The surface that this nanobody covers is a stretch of beta strands and their neighbouring loops, where aromatic and aliphatic side chains lie among polar and charged ones. It belongs to the immunity protein Imm1 from Actinomycetes. Every structure and effect we discuss is predicted, and none rests on a binding measurement.

Here is the target, which may be one domain of the protein: MSREPVLRATSESGDVILDPSEDALFMMFEDLEAGDSTYLIVESLTDATGQTYAQSARNDDGTYIVEYRDGRPDRHFGADAQDMRTAHSLIAGWACEIPGWREDVTWRPVSF

And here is the starting nanobody: QVQLQESGGGLEQPGGSLRLSCATSGVTSGIKTIGWYRQAPGKQRELVATFNEGGITDYADFVEGRFTISRDNAKNTVYLQMNGLRPEDTAVYYCHALKLTRIGGLMYDYWGQGTQVTVSS

Backbone model:
Amino acid sequence: MSREPVLRATSESGDVILDPSEDALFMMFEDLEAGDSTYLIVESLTDATGQTYAQSARNDDGTYIVEYRDGRPDRHFGADAQDMRTAHSLIAGWACEIPGWREDVTWRPVSF
Amino acid sequence: QVQLQESGGGLEQPGGSLRLSCATSGVTSGIKTIGWYRQAPGKQRELVATFNEGGITDYADFVEGRFTISRDNAKNTVYLQMNGLRPEDTAVYYCHALKLTRIGGLMYDYWGQGTQVTVSS
Repeated sequence: MSREPVLRATSESGDVILDPSEDALFMMFEDLEAGDSTYLIVESLTDATGQTYAQSARNDDGTYIVEYRDGRPDRHFGADAQDMRTAHSLIAGWACEIPGWREDVTWRPVSF
Repeated sequence: QVQLQESGGGLEQPGGSLRLSCATSGVTSGIKTIGWYRQAPGKQRELVATFNEGGITDYADFVEGRFTISRDNAKNTVYLQMNGLRPEDTAVYYCHALKLTRIGGLMYDYWGQGTQVTVSS
């Protein structure tokens, strides 16, 4: 029995990465920092609705938009991370279920 | 950007049927999911039915086989066939797209203006 992937990471600069490690996500953030990519998105593949994901983009001032969606459009939260390492910690924490990512910043509800 | 326009709402009797349409226009590349949400007064917007980009459908449990989502790509239109209508189906029905923008790249929600469905009690 093959193990199905549960996460899919996508960025503009690279190919799709299934079940990314913390280190793989860090390399994707390095691409954003260098200006080689404009965004990254990590999607939960166990949620067929497409409504469980986290995403990040680098602002011109070196801060990062970090957002996650918790299963529904009205459960979408965002924070500005001060630097790449903070943004990576939040996304990797969400993706790899590392404790602390929810508490390490103040998340604000976001609607589009 | 993508624009969504719903139609087909109205007043029905319990057990009746309606077909909702969502015409899509504008920039439609990058759509990850498209489908229908509904919102009854005083309640949160809830998923009804959706297509993903691979054509896989998902339905809320309350649909219980009564509604069918379909798509006509030649007309750029997504449909919701609603059968076996019940008074609790009364709500504003919104077309929804989750779309990756071409510039900036983050996923955003796009909503239509909604169409009212009322099922008499």

Residues are numbered sequentially along each chain, not by an antibody scheme.

## Step 1: methionine 107 to leucine

We begin in the binder's CDR3 loop, where Met107 rests against the target's Ile41 and Tyr53, and its backbone hydrogen-bonds to Gln55. With leucine, the modelled interface improves, so we keep the mutation. Leu107 retains those contacts and adds a backbone hydrogen bond to Tyr53. A less flexible hydrophobic side chain may settle more readily against these strands.

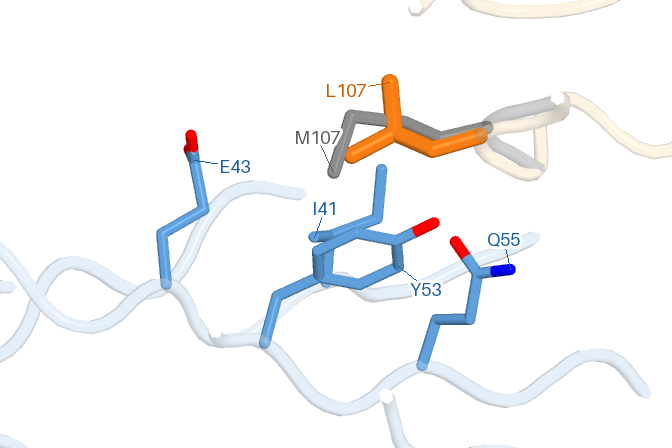
Methionine 107 to leucine, with the old side chain in gray, the new one in orange, and the target's Ile41, Glu43, Tyr53 and Gln55 in blue. Only one of the repeated predictions is pictured each time, with dashes for its possible hydrogen bonds; a bond that most other predictions lack is treated as absent in the text.

## Step 2: tyrosine 108 to histidine

Next door, the binder's Tyr108 leans on the target's Phe112. Histidine scores above the best design so far and is carried forward. It still meets Phe112, while the binder's Leu106 picks up a contact with the target's Ile65 that comes and goes between models. The smaller ring may fit more comfortably here.

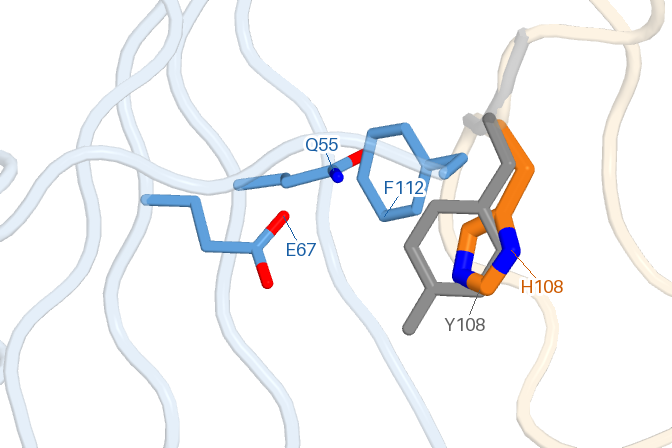
Tyrosine 108 to histidine, with the target's Gln55, Glu67 and Phe112.

## Step 3: leucine 100 to glutamine

Leu100, also in CDR3, lies against the target's Tyr39. Glutamine is predicted to be beneficial, and it stays. Gln100 hydrogen-bonds to Tyr39 and contacts the target's Ile41. It probably suits this mixed patch because it offers both a polar tip and a short nonpolar stem.

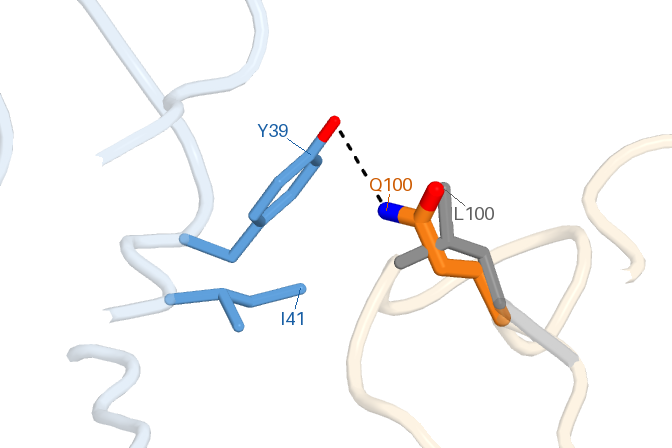
Leucine 100 to glutamine, with the target's Tyr39 and Ile41.

## Step 4: threonine 33 to alanine

In CDR1, Thr33 only grazes the target's loop of Thr49, Gly50 and Gln51. Alanine scores below the best design so far, so threonine remains. Ala33 still brushes Thr49 and Gln51. Elsewhere, the binder's Lys32 contacts the target's Glu43, its Glu53 sits near that same negative charge, and its Leu106 loses the target's Ile65. Removing a hydroxyl beside a polar loop may be the cost, though such light contacts leave the cause uncertain.

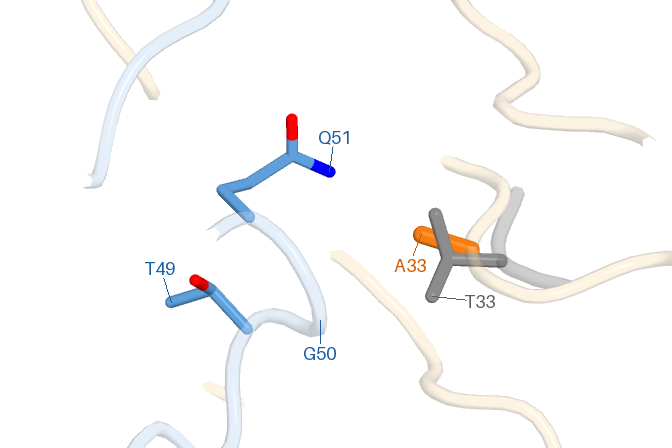
Threonine 33 to alanine, with the target's Thr49, Gly50 and Gln51.

## Step 5: histidine 108 to tyrosine

The binder's His108, which touches the target's Phe112, now reverts to tyrosine with Gln100 in place. The modelled interface deteriorates, and we keep histidine. Yet Tyr108 retains Phe112 and both touches and hydrogen-bonds to the target's Glu67. The binder also regains the backbone bond from Leu107 to the target's Tyr53, and its Asp109 reaches the target's Pro73. These gains do not explain the result, but it agrees with step 2.

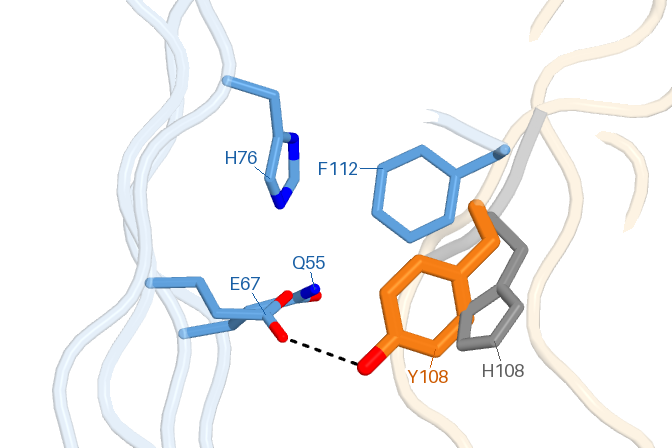
Histidine 108 to tyrosine, with the target's Gln55, Glu67, His76 and Phe112.

## Step 6: aspartate 58 to valine

In CDR2, Asp58 sits against the target's Ala48. Valine scores above the best design so far and joins it. Val58 keeps the contact, and the binder's Asn52 gains a hydrogen bond to the backbone of Ala48. Meanwhile the binder's Glu53 lies near the target's like-charged Glu43, and its Leu106 loses the target's Ile65. An alanine methyl group is probably better matched by a nonpolar neighbour than by a carboxylate, which is costly to shield from water.

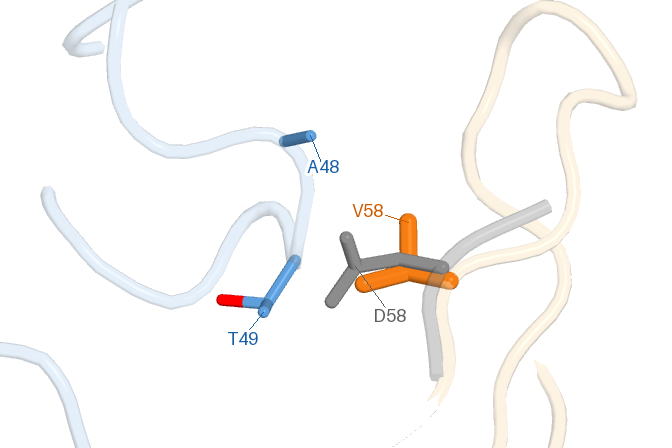
Aspartate 58 to valine, with the target's Ala48 and Thr49.

## Step 7: aspartate 109 to histidine

Back in CDR3, Asp109 forms a salt bridge with the target's Arg69 and rests against Phe112. Histidine is predicted to be strongly deleterious and is dropped. This variant cannot be placed reliably on the target, so we have no new contacts to read. Loss of the charge pair is the likely cause.

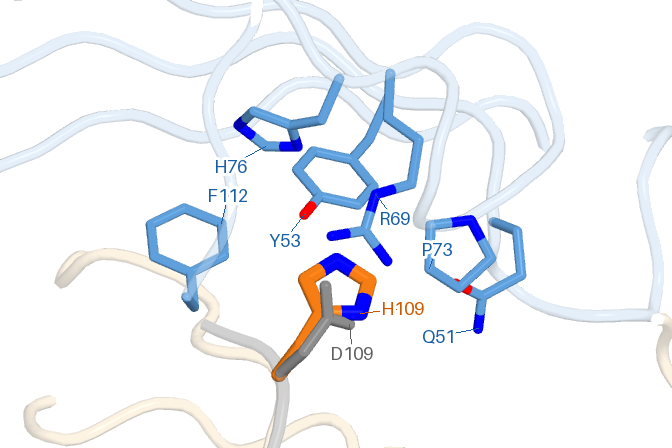
Aspartate 109 to histidine, laid onto the earlier design's pose, with target residues including Tyr53, Arg69, Pro73 and Phe112.

## Step 8: glycine 105 to valine

Gly105 of CDR3 makes only glancing contact with the target's Tyr39 and Ile41. With valine the modelled interface deteriorates, so glycine stays. Val105 does press against Tyr39, and the binder's Leu106 recovers the target's Ile65. The contacts show no obvious penalty, but a side chain that branches so near the backbone may strain the loop.

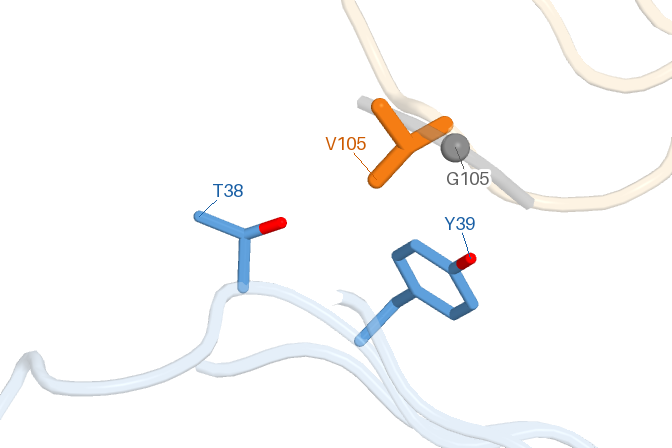
Glycine 105 to valine, with the target's Thr38 and Tyr39.

## Step 9: leucine 106 to asparagine

The binder's Leu106 lies across the target's Gln55 and Ala57. Asparagine scores below the best design so far and is set aside. Asn106 keeps Gln55 but loses Ala57. The two side chains are similar in shape, which suggests that leucine's nonpolar character is what suits this strand.

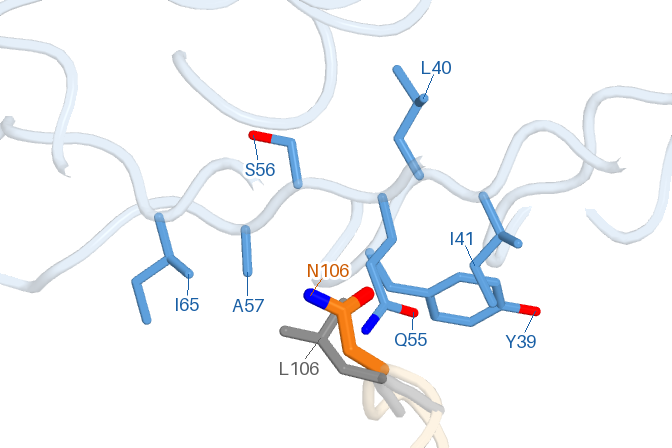
Leucine 106 to asparagine, with target residues including Gln55, Ser56, Ala57 and Ile65.

## Step 10: aspartate 109 to tryptophan

We return to the binder's Asp109, partner of the target's Arg69 and Phe112. Tryptophan scores far below the best design so far, and aspartate remains. No trustworthy arrangement of the complex emerges. An indole can in principle stack on arginine or phenylalanine, but here it apparently cannot replace a small, negative side chain.

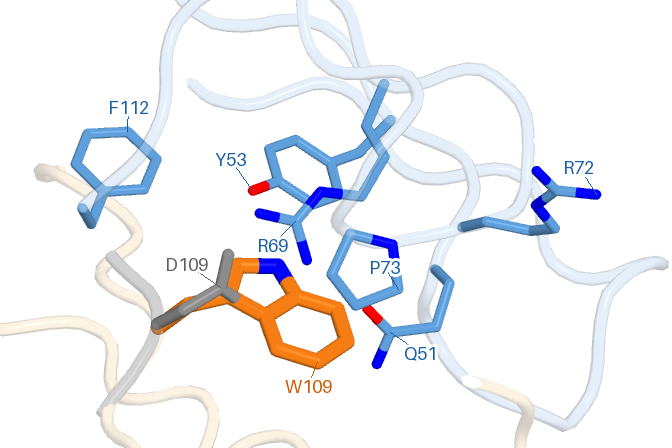
Aspartate 109 to tryptophan, superimposed on the earlier design's pose, with target residues including Arg69, Arg72, Pro73 and Phe112.

## Step 11: histidine 96 to lysine

At the base of CDR3, His96 lightly brushes the target's Gln51 and Pro73. Lysine is predicted to be neutral and is not adopted. Lys96 hydrogen-bonds to Gln51, but the binder's Thr33 loses its own bond to that residue, and the new positive charge lies near the target's Arg69. Gains and losses plausibly cancel.

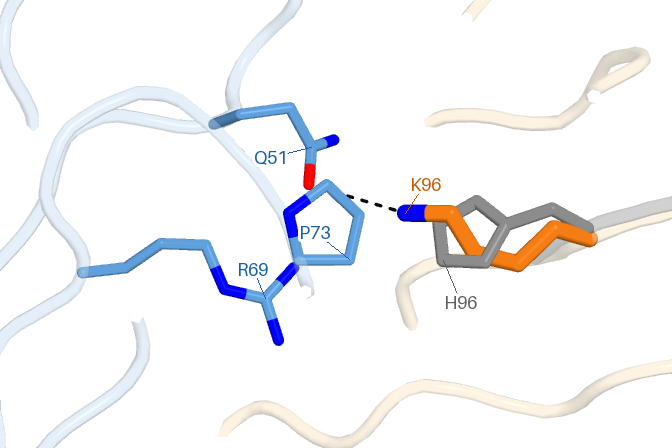
Histidine 96 to lysine, with the target's Gln51, Arg69 and Pro73.

## Step 12: glutamine 100 to valine

The binder's Gln100 hydrogen-bonds to the target's Tyr39 and lies against Ile41. Valine is predicted to be deleterious, so we keep glutamine. Val100 scarcely reaches either residue. Since leucine also scores below glutamine, this position seems to favor length combined with a polar end.

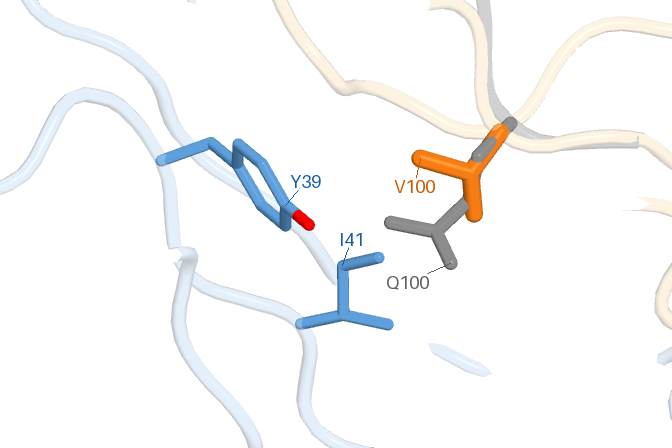
Glutamine 100 to valine, with the target's Tyr39 and Ile41.

## Step 13: lysine 32 to histidine

Lys32 in CDR1 forms a salt bridge with the target's Glu43 but also lies near its positive Arg8. Histidine scores about level with the best design so far, and lysine stays. His32 only skims Glu43. An attraction and a repulsion disappear together, which may leave the balance unchanged.

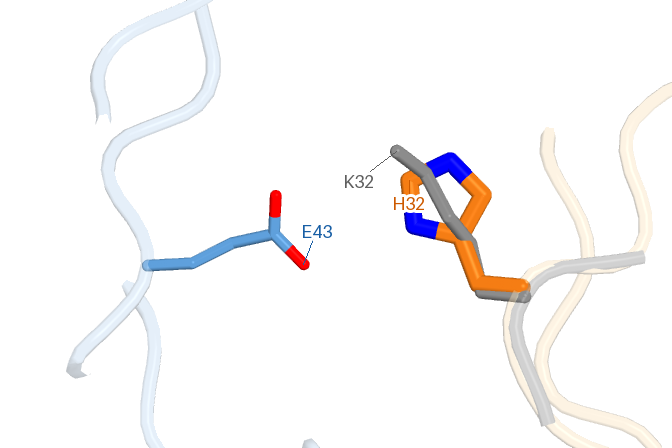
Lysine 32 to histidine, with the target's Glu43.

## Step 14: glycine 105 to arginine

We revisit the binder's Gly105, just within reach of the target's Tyr39 and Ile41. With arginine the modelled interface neither improves nor deteriorates, and glycine is retained. Arg105 lies against Tyr39, as valine does. Bulk alone therefore seems not to be valine's problem, and arginine may be tolerated because it is flexible and unbranched near the backbone.

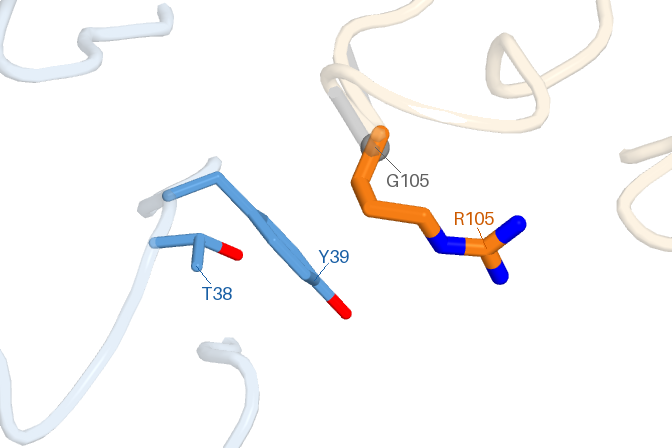
Glycine 105 to arginine, with the target's Thr38 and Tyr39.

## Step 15: aspartate 109 to serine

Now a small polar residue replaces the binder's Asp109, which pairs with the target's Arg69 beside Phe112. The mutation is predicted to be severely deleterious and is discarded. Again the variant has no dependable placement. With small and large replacements faring alike, the missing negative charge is a likelier explanation than crowding.

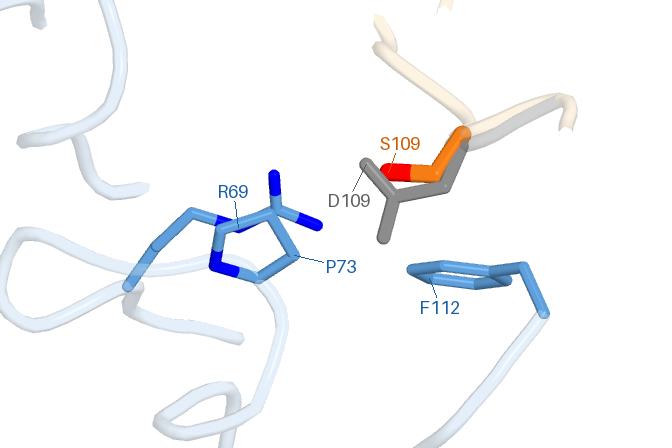
Aspartate 109 to serine, overlaid on the earlier design's pose, with the target's Arg69, Pro73 and Phe112.

## Step 16: glutamate 53 to aspartate

In CDR2, Glu53 forms a salt bridge with the target's Arg8 while sitting near its Glu43. Aspartate is predicted to be neutral, so glutamate remains. Asp53 preserves both the attraction and the repulsion, suggesting that either length of acidic side chain serves.

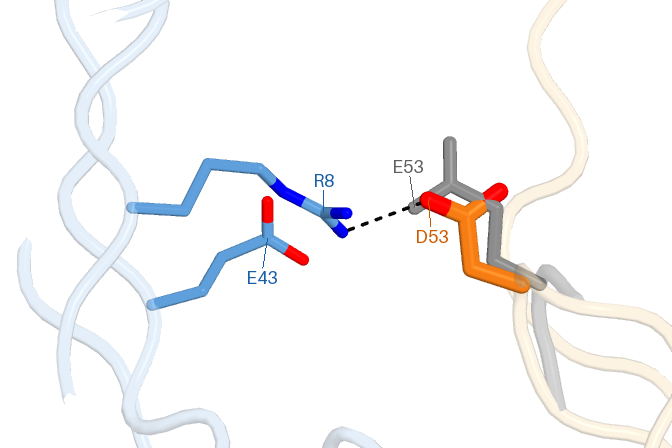
Glutamate 53 to aspartate, with the target's Arg8 and Glu43.

## What this target wants

The best design overall carries methionine 107 to leucine, tyrosine 108 to histidine, leucine 100 to glutamine and aspartate 58 to valine. It scores far above the start, and its interface is predicted with confidence.

Here is its sequence: QVQLQESGGGLEQPGGSLRLSCATSGVTSGIKTIGWYRQAPGKQRELVATFNEGGITVYADFVEGRFTISRDNAKNTVYLQMNGLRPEDTAVYYCHALKQTRIGGLLHDYWGQGTQVTVSS

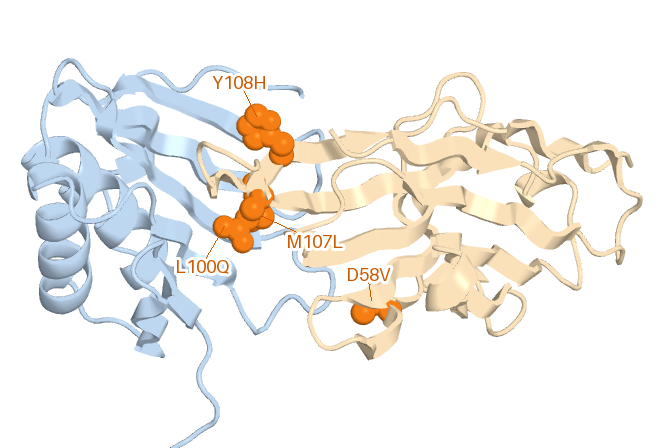
The whole final complex, with the target in pale blue, the binder in pale orange, and the side chains that differ from the start as orange spheres.

The predictions favor an interface carried mainly by CDR3, and above all by Asp109 opposite the target's Arg69. They favor leucine at binder position 106, over the target's Gln55 and Ala57, and at 107, against its Ile41 and Tyr53. Position 100 does best with glutamine, which can hydrogen-bond to the target's Tyr39, and position 108 with histidine beside its Phe112.

Outside CDR3, they favor nonpolar Val58 against the target's Ala48, and Thr33 hydrogen-bonded to its Gln51. Other modelled contacts remain untested: the binder's Leu98 with the target's Tyr53, and the framework's Tyr37 and Trp111 with Pro73, Gln44 with Arg72, and Leu47 with Thr49. Binder positions 32, 53 and 96 tolerate the mutations tried, without gain.

What the predictions argue against is alanine at 33, a nonpolar residue at 100, valine at 105, asparagine at 106, tyrosine at 108 and, most strongly, giving up the negative charge at 109.